Minibinder against a Sulfurimonas nucleotidyltransferase family protein: trial notes and residue lessons

The target is a nucleotidyltransferase family protein from Sulfurimonas sp., and the sequence used may be one domain of it: MKNRKYGSTKNLSLAELKNKIDSLSYIKTAFLFGSRASGETHAKSDYDFAFEMEKLPEEHWGMQAKAWMDVCDVLGVKEYDVDIIDLSSADSYLKRAIAQNYILLKGDKSDISQLLG
The binder is a 92-residue helical minibinder, and its starting sequence was: SEAERARRRAIYEARARDLVDRTEEIIARFKAEDGLTEEQDEEVVALLFRAQQLLKRLEYAIDNDDDEAVEELEAEIRETLDAAEEILDEAA

In silico complex, binder last:
Amino acid sequence: MKNRKYGSTKNLSLAELKNKIDSLSYIKTAFLFGSRASGETHAKSDYDFAFEMEKLPEEHWGMQAKAWMDVCDVLGVKEYDVDIIDLSSADSYLKRAIAQNYILLKGDKSDISQLLG
Amino acid sequence: SEAERARRRAIYEARARDLVDRTEEIIARFKAEDGLTEEQDEEVVALLFRAQQLLKRLEYAIDNDDDEAVEELEAEIRETLDAAEEILDEAA
Repeated sequence: MKNRKYGSTKNLSLAELKNKIDSLSYIKTAFLFGSRASGETHAKSDYDFAFEMEKLPEEHWGMQAKAWMDVCDVLGVKEYDVDIIDLSSADSYLKRAIAQNYILLKGDKSDISQLLG
Repeated sequence: SEAERARRRAIYEARARDLVDRTEEIIARFKAEDGLTEEQDEEVVALLFRAQQLLKRLEYAIDNDDDEAVEELEAEIRETLDAAEEILDEAA
């Protein structure tokens, strides 16, 4: 029987997030943003990730959906509780929102302004 | 009226919960299915991702009493979930 509550979210430490995201080699740069980056985390807070990803030629539907399923699997977090933004297709409003408050999980600090600019 | 608006919101919230539950059930079916071609697998994942995105937008529309958006998003979610189930049914 179904036992998941709507909006419930497993809490992971920053170190766990970095380790798990690092295991996905096609993710080149990863930002955590939203409420969990701002420190206003609740039991129901989503994980909001923004990724720069290597384009895999076999992915016909884009990397965003693949990353979403893979991240949920490696983190052990329910799919509804995770949002994935592909930075290669993100619009300027979304990039500005991310740039206002984020945590760099993976990647080089020198790339941030180009990725979020 | 305020009372009618509150009742309608409660109906929408119940239906949204049902759609979340249905989405989670289809995800569980997908993860248990080993008969999908690589292309079917990718398509189901893309459809489930779209449904998840639409469900987040539905939650926002309900919170803002945007009845027209609620109805439109529910229809899109159902069509998306129906498409995912059709692929899974073909593989079963």

Every structure and every binding outcome described here was computed by a model; nothing was measured at the bench.

The site on the target mixed greasy and charged surface. Tyr6, Trp61, Trp68, Met69 and Tyr80 offered broad nonpolar or aromatic faces. Lys2, Arg4 and Lys5, near the start of the chain, made a basic patch, while Asp46, Glu58, Glu59, Asp73, Glu79 and Asp83 supplied negative charge. In the modelled complex, the starting binder met this surface with its first two helices. On helix 1, Val20 lay against Tyr6 and Tyr80, Glu24 formed a salt bridge with Arg4, and Lys31 paired with Asp73 and Glu79. On helix 2, Glu43 and Ala46 sat against Trp61, Leu48, Phe49 and Gln52 against Trp68, and Leu55 and Lys56 against Tyr80. Glu42, also on helix 2, hydrogen-bonded to His60 but sat close to the target's Glu59, a like charge.

Each trial changed one or two binder residues and was compared with the baseline, the best design up to that point. An edit was carried forward only if it replaced the baseline.

Trial 1 was Leu55→Val, on helix 2, where the leucine rested against the target's Tyr80. The edited design was a poorer predicted binder, and the starting design remained the baseline. Val55 still touched Tyr80, so the contact survived in kind. Valine is smaller than leucine, and it probably covered less of the tyrosine ring.

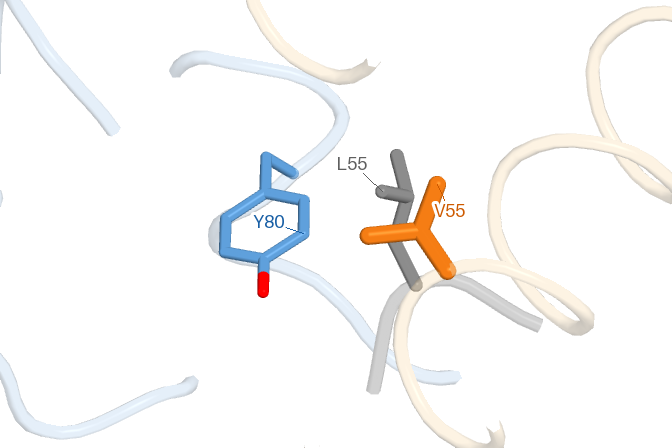
Close-up of Leu55→Val beside the target's Tyr80, with the old side chain in gray, the new one in orange and the target residue in blue. These views use one predicted model apiece and draw its polar contacts as dashes; the text follows the consensus of the predictions, so the two can differ.

Trial 2 was Glu24→Ser, on helix 1, at the glutamate that formed a salt bridge with the target's Arg4. Computed binding went down by a large margin, and the baseline stood. The model did not place the edited design reliably at the site, so there were no new contacts to read. Serine carries no charge, and losing the partner for Arg4 is a likely part of the cause.

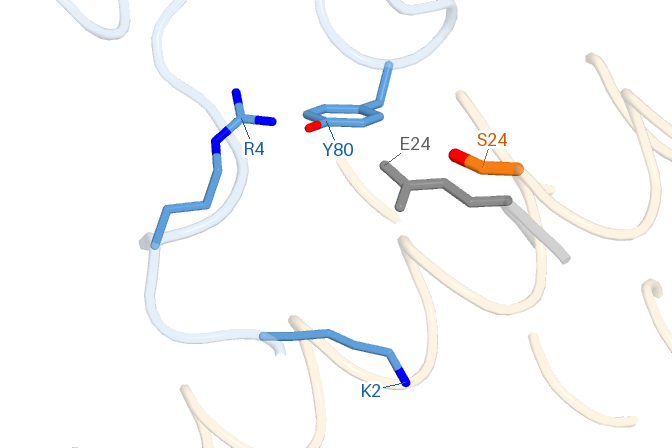
Close-up of Glu24→Ser with the target's Lys2, Arg4 and Tyr80.

Trial 3 combined Asp21→Glu on helix 1 with Leu55→Tyr on helix 2. Asp21 had no lasting contact with the target, while Leu55 covered Tyr80. Together the edits were computed to be unfavorable, and neither was kept. Glu21 found no steady partner, and Tyr55 lost the contact with the target's Tyr80. That loss may explain the result, but the trial did not separate the two edits.

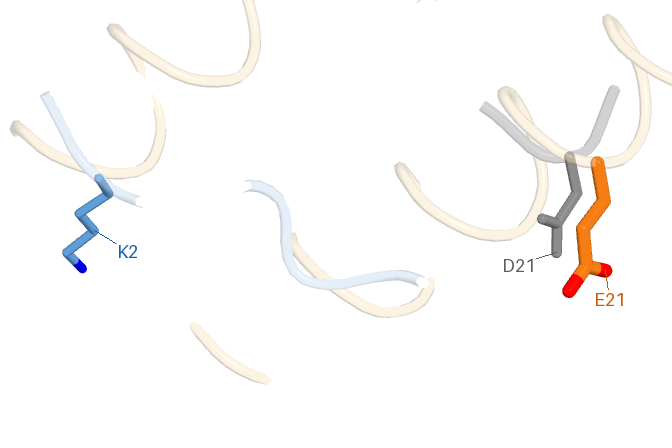
Close-up of Asp21→Glu with the target's Lys2.

Trial 4 was Thr23→Tyr, on helix 1, at a threonine that made no steady contact with the target. The result was a better predicted binder, and Tyr23 became part of the baseline. The new ring lay against the target's Tyr80, and Gln52 on helix 2 now touched Tyr80 as well, while Val20 let go of it. Tyrosine's large aromatic side chain probably gave this position a reach that threonine lacked.

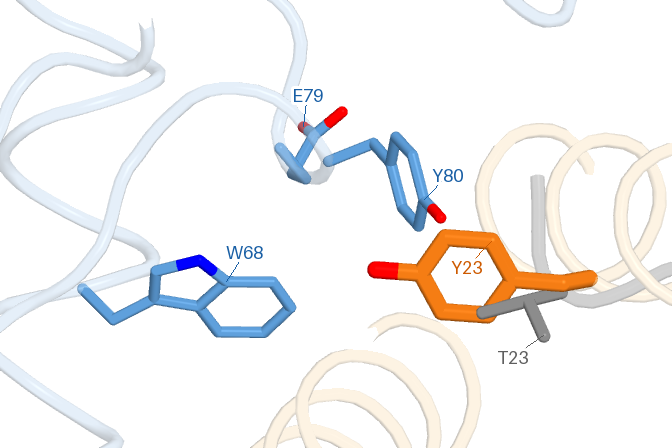
Close-up of Thr23→Tyr with the target's Trp68, Glu79 and Tyr80.

Trial 5 was Glu24→Arg. In the new baseline, Glu24 made only slight contact with the target's Lys5. This edit was computed to be strongly unfavorable, and Glu24 stayed. As with serine, the model gave no dependable placement. Arginine would bring positive charge to a neighborhood that already holds Arg4 and Lys5, so repulsion is a reasonable suspect.

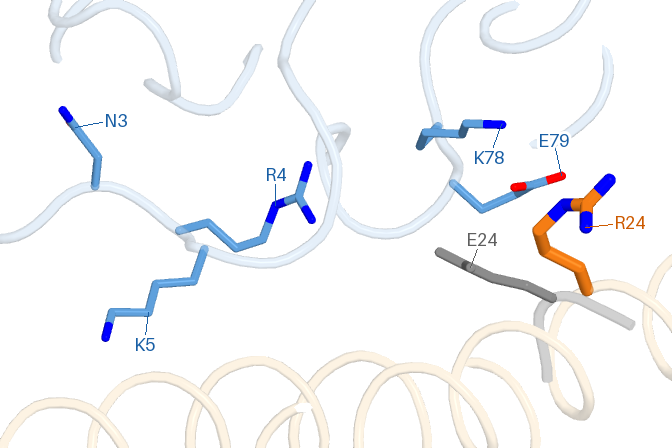
Close-up of Glu24→Arg with the target's Asn3, Arg4, Lys5, Lys78 and Glu79.

Trial 6 combined Arg17→Asp on helix 1 with Glu42→Gln on helix 2. Arg17 had grazed the target's Tyr6, and Glu42 lay against the target's Glu59 despite their matching negative charges. Computed binding went up, and both edits entered the baseline. Asp17 made light contact with Met1, Lys2 and Asn3. The side chain of Gln42 hydrogen-bonded to the backbone of Glu58 and His60 and also lay against Glu59 and Trp61. Removing a like charge beside Glu59 probably helped, though the trial could not divide the gain between the two edits.

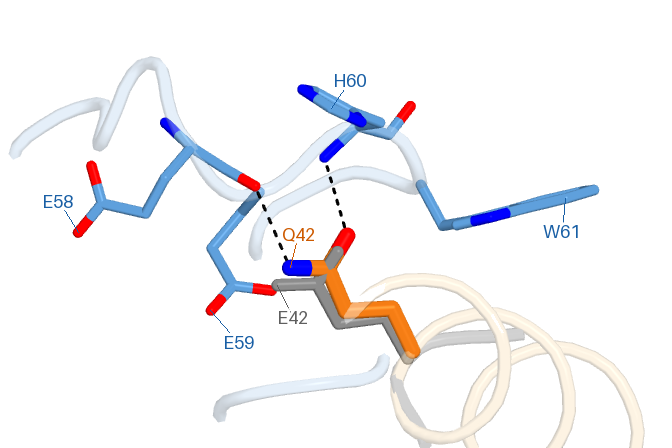
Close-up of Glu42→Gln with the target's Glu58, Glu59, His60 and Trp61.

Trial 7 was Glu13→Asp, near the start of helix 1, where the glutamate just reached the target's Met1. Computed binding was essentially unchanged, so the edit was not carried forward. Asp13 made a somewhat fuller contact with Met1. The charge was the same in both versions, which fits the flat result.

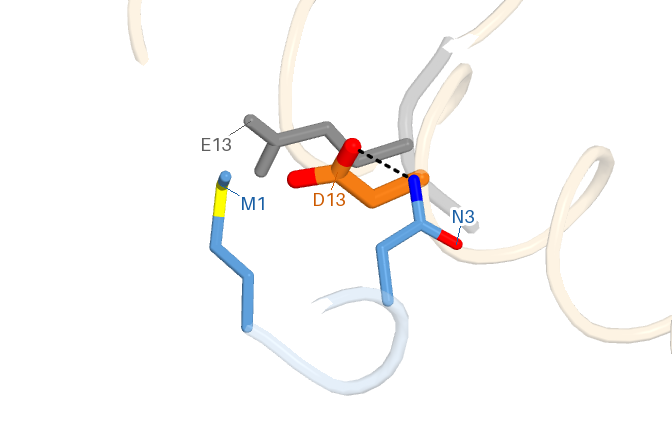
Close-up of Glu13→Asp with the target's Met1 and Asn3.

Trial 8 was Gln52→Lys, on helix 2. Gln52 rested on the target's Trp68 and Tyr80, and its side chain hydrogen-bonded to the backbone of Val82. The edited design came out about level with the baseline, which kept its glutamine. Lys52 held all of those contacts and added a salt bridge with Asp83, and Val20 returned to Tyr80. The extra charge pair evidently brought no clear predicted gain, and the contacts do not say why.

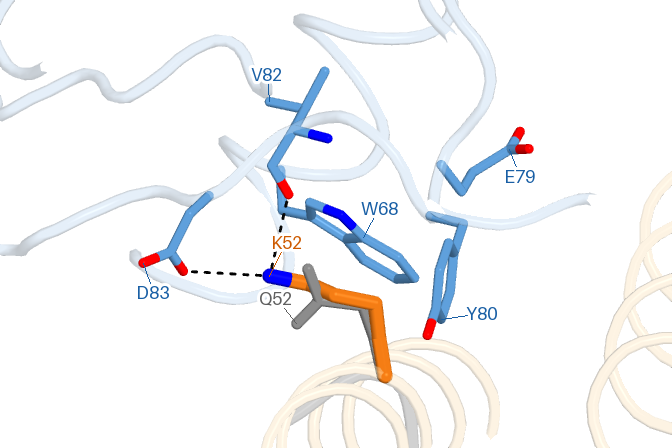
Close-up of Gln52→Lys with the target's Trp68, Glu79, Tyr80, Val82 and Asp83.

Trial 9 was Gln42→Leu, at the glutamine bound to the backbone of Glu58 and His60 and resting on Glu59 and Trp61. It was a far poorer predicted binder, and Gln42 stayed. Leu42 kept only a faint touch on Trp61. New contacts appeared on helix 1, from Asp17 to Arg4 and from Val20 to Tyr80, but they did not compensate. Leucine's side chain cannot hydrogen-bond, which probably left the backbone of this loop unsatisfied.

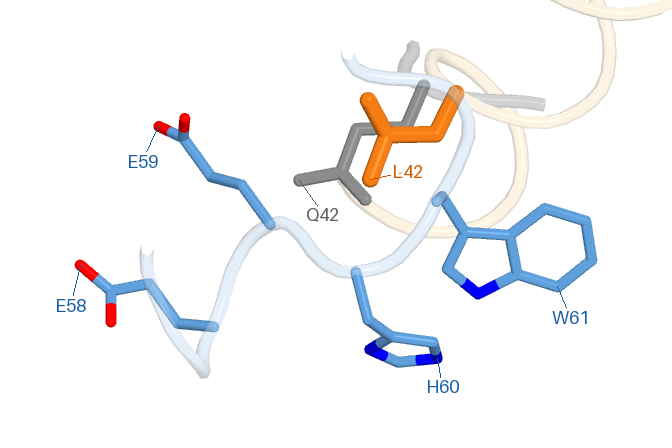
Close-up of Gln42→Leu with the target's Glu58, Glu59, His60 and Trp61.

Trial 10 was Ala46→Ser, on helix 2, where the alanine sat against the target's Trp61. Serine made a poorer predicted binder here, and the baseline kept its alanine. Ser46 still touched Trp61, so the contacts alone do not account for the drop. One possibility is that the polar hydroxyl suits the tryptophan's surface less well than a plain methyl group.

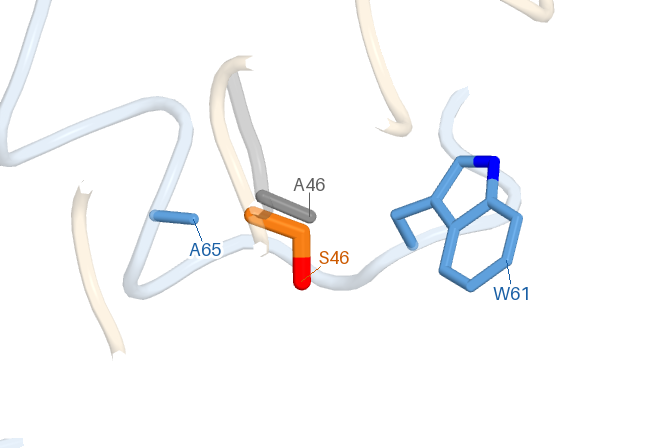
Close-up of Ala46→Ser with the target's Trp61 and Ala65.

Trial 11 was Val45→Ala, on helix 2, at a valine nestled against the target's Ala65 and Met69. Computed binding held steady, and the edit was left out. Ala45 made only marginal contact with Ala65, Trp68 and Met69, and Lys31 lost its salt bridge with Asp73. The prediction seems tolerant of a smaller nonpolar side chain here.

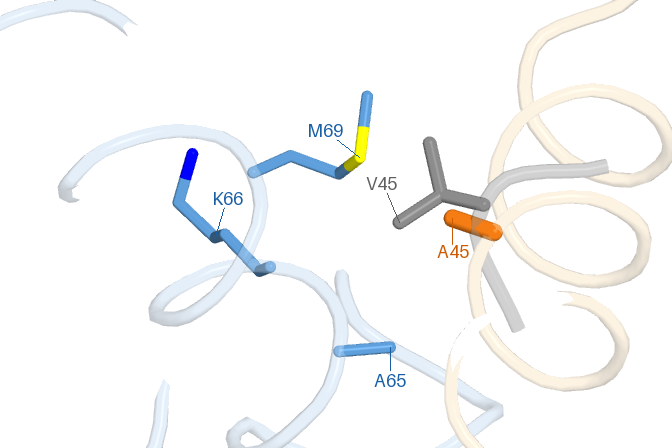
Close-up of Val45→Ala with the target's Ala65, Lys66 and Met69.

Trial 12 was Lys56→Ile, on helix 2. Lys56 formed a salt bridge with the target's Asp46, its side chain hydrogen-bonded to the backbone of Tyr80, and it lay against Tyr80 too. The edit was computed to be very unfavorable, and the lysine remained. Ile56 had no steady contact at all. Gln42 gained a hydrogen bond to Trp61 but lost those to His60's backbone and its contact with Glu59, and Glu43 left Trp61. Isoleucine can supply neither the charge nor the hydrogen bond, which is the likeliest reason for the fall.

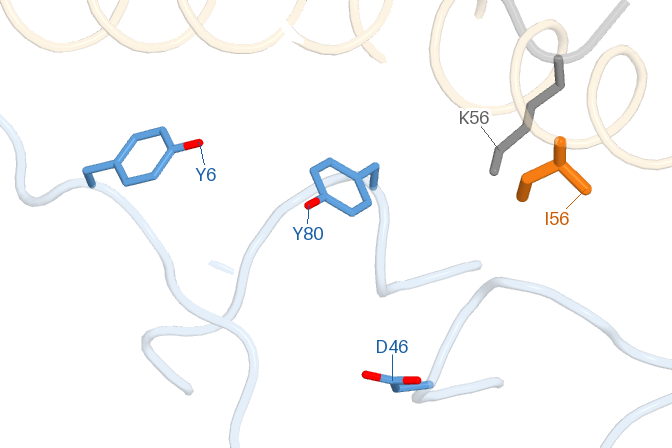
Close-up of Lys56→Ile with the target's Tyr6, Asp46 and Tyr80.

Trial 13 was Ile27→Met, on helix 1, where the isoleucine rested on the target's Glu79. There was no real change in computed binding, and Ile27 stayed. Met27 spread over Trp68 and Met69 as well as Glu79, while Lys31 again lost its salt bridge with Asp73. The wider nonpolar contact and the lost charge pair may have offset each other.

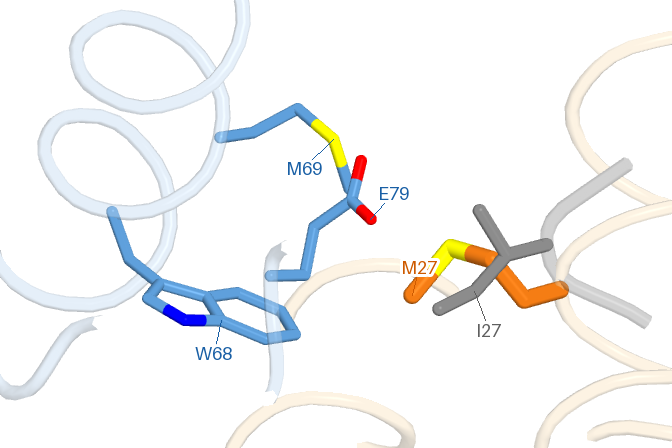
Close-up of Ile27→Met with the target's Trp68, Met69 and Glu79.

Trial 14 combined Gln42→Arg with Ala46→Glu, both on helix 2. Gln42 held the backbone of Glu58 and His60 and lay on Glu59 and Trp61, and Ala46 also sat on Trp61. The pair gave a poorer predicted binder and was not adopted. Arg42 kept only Trp61, the side chain of Glu46 hydrogen-bonded to the backbone of Gly62, and Glu43 came away from Trp61. Losing Gln42's backbone hydrogen bonds probably mattered, but the share due to each edit is unknown.

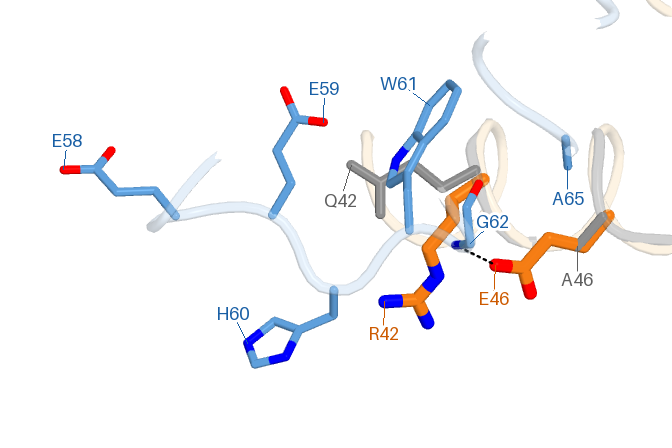
Close-up of Gln42→Arg and Ala46→Glu with the target's Glu58, Glu59, His60, Trp61, Gly62 and Ala65.

Trial 15 was Gln42→Lys, made alone at the same glutamine with its two backbone hydrogen bonds. Computed binding went down sharply, and the baseline was unchanged. Lys42 formed a salt bridge with the target's Glu59, and the binder's own Glu59 paired with the target's Arg4. Against that, Glu43 and Ala46 both lost Trp61, and the hydrogen bonds to Glu58 and His60 were gone. New charge pairs apparently could not replace what the glutamine had provided.

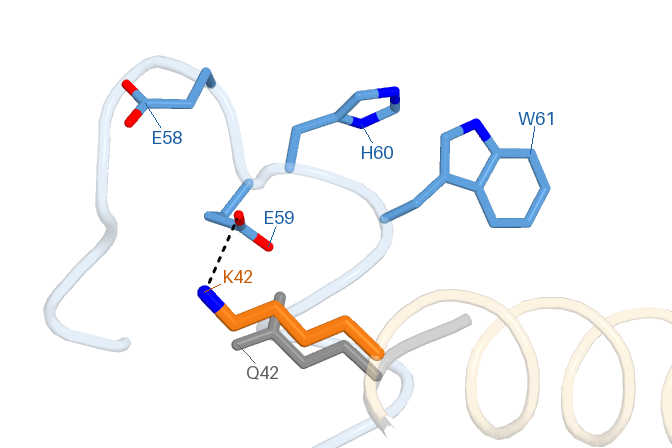
Close-up of Gln42→Lys with the target's Glu58, Glu59, His60 and Trp61.

Trial 16 was Glu13→Trp, on helix 1, where the glutamate had a slight contact with the target's Met1. The two designs were predicted to bind about equally well, and Glu13 was retained. Trp13 lay more fully against Met1. Even a large aromatic side chain seems to have added little at this spot.

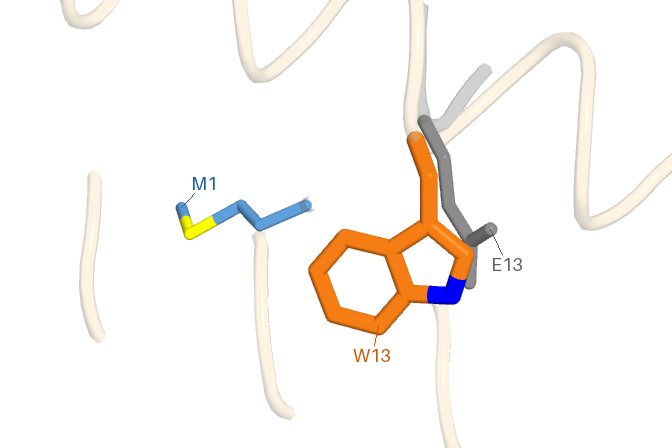
Close-up of Glu13→Trp with the target's Met1.

Trial 17 was Val20→Leu, on helix 1, at a valine with no steady target contact in the baseline. The edit was computed to be favorable, and Leu20 was carried forward. It reached both Tyr6 and Tyr80. Glu39 on helix 2 gained contact with Trp61, while Tyr23 moved off Tyr80. Leucine's longer nonpolar side chain probably bridged a gap that valine left open.

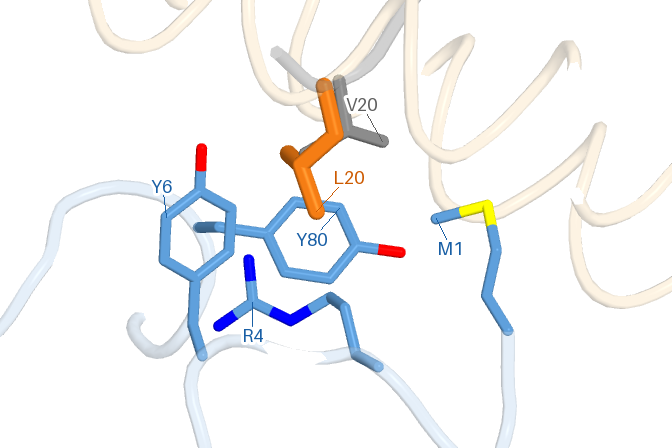
Close-up of Val20→Leu with the target's Met1, Arg4, Tyr6 and Tyr80.

No further trials followed, so the design from trial 17 was the overall best. It carried Arg17→Asp, Val20→Leu, Thr23→Tyr and Glu42→Gln, and was a far better predicted binder than the starting design, with a confidently modelled interface. Its sequence was: SEAERARRRAIYEARADDLLDRYEEIIARFKAEDGLTEEQDQEVVALLFRAQQLLKRLEYAIDNDDDEAVEELEAEIRETLDAAEEILDEAA

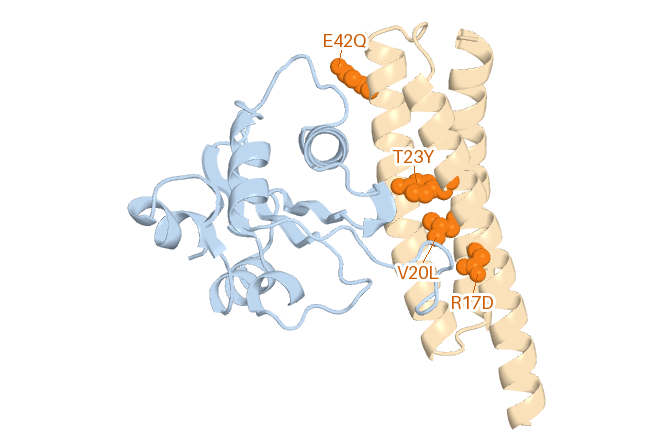
The whole final complex, with the target in pale blue, the binder in pale orange and the side chains that differ from the start as orange spheres.

Taken together, the predictions favor a binder that covers the target's aromatic surface and answers its polar groups precisely. On helix 1, position 20 favored leucine over valine, to reach Tyr6 and Tyr80. Position 23 favored tyrosine over threonine; its ring lay on Tyr80 when introduced and on Trp68 in the final model. Position 24 favored glutamate near the basic Arg4 and Lys5, and both a neutral serine and a positive arginine were strongly disfavored.

On helix 2, position 42 favored glutamine, whose side chain could hydrogen-bond to the backbone of Glu58 and His60. Leucine and lysine each did much worse there, and arginine did worse alongside a second edit. Glutamine replaced glutamate only together with Arg17→Asp, so that gain remains shared. Position 46 favored a small, nonpolar alanine against Trp61. Position 55 favored leucine on Tyr80: valine was poorer, as was tyrosine when paired with Asp21→Glu. Position 56 favored lysine, which served Asp46 and the backbone of Tyr80 at once.

Other positions were forgiving. Glu13 could become aspartate or tryptophan, Ile27 methionine, Val45 alanine and Gln52 lysine with little predicted change. The main things to avoid are removing the charge at 24 or 56, giving up the glutamine at 42, and assuming that an added salt bridge or a larger contact will by itself improve predicted binding.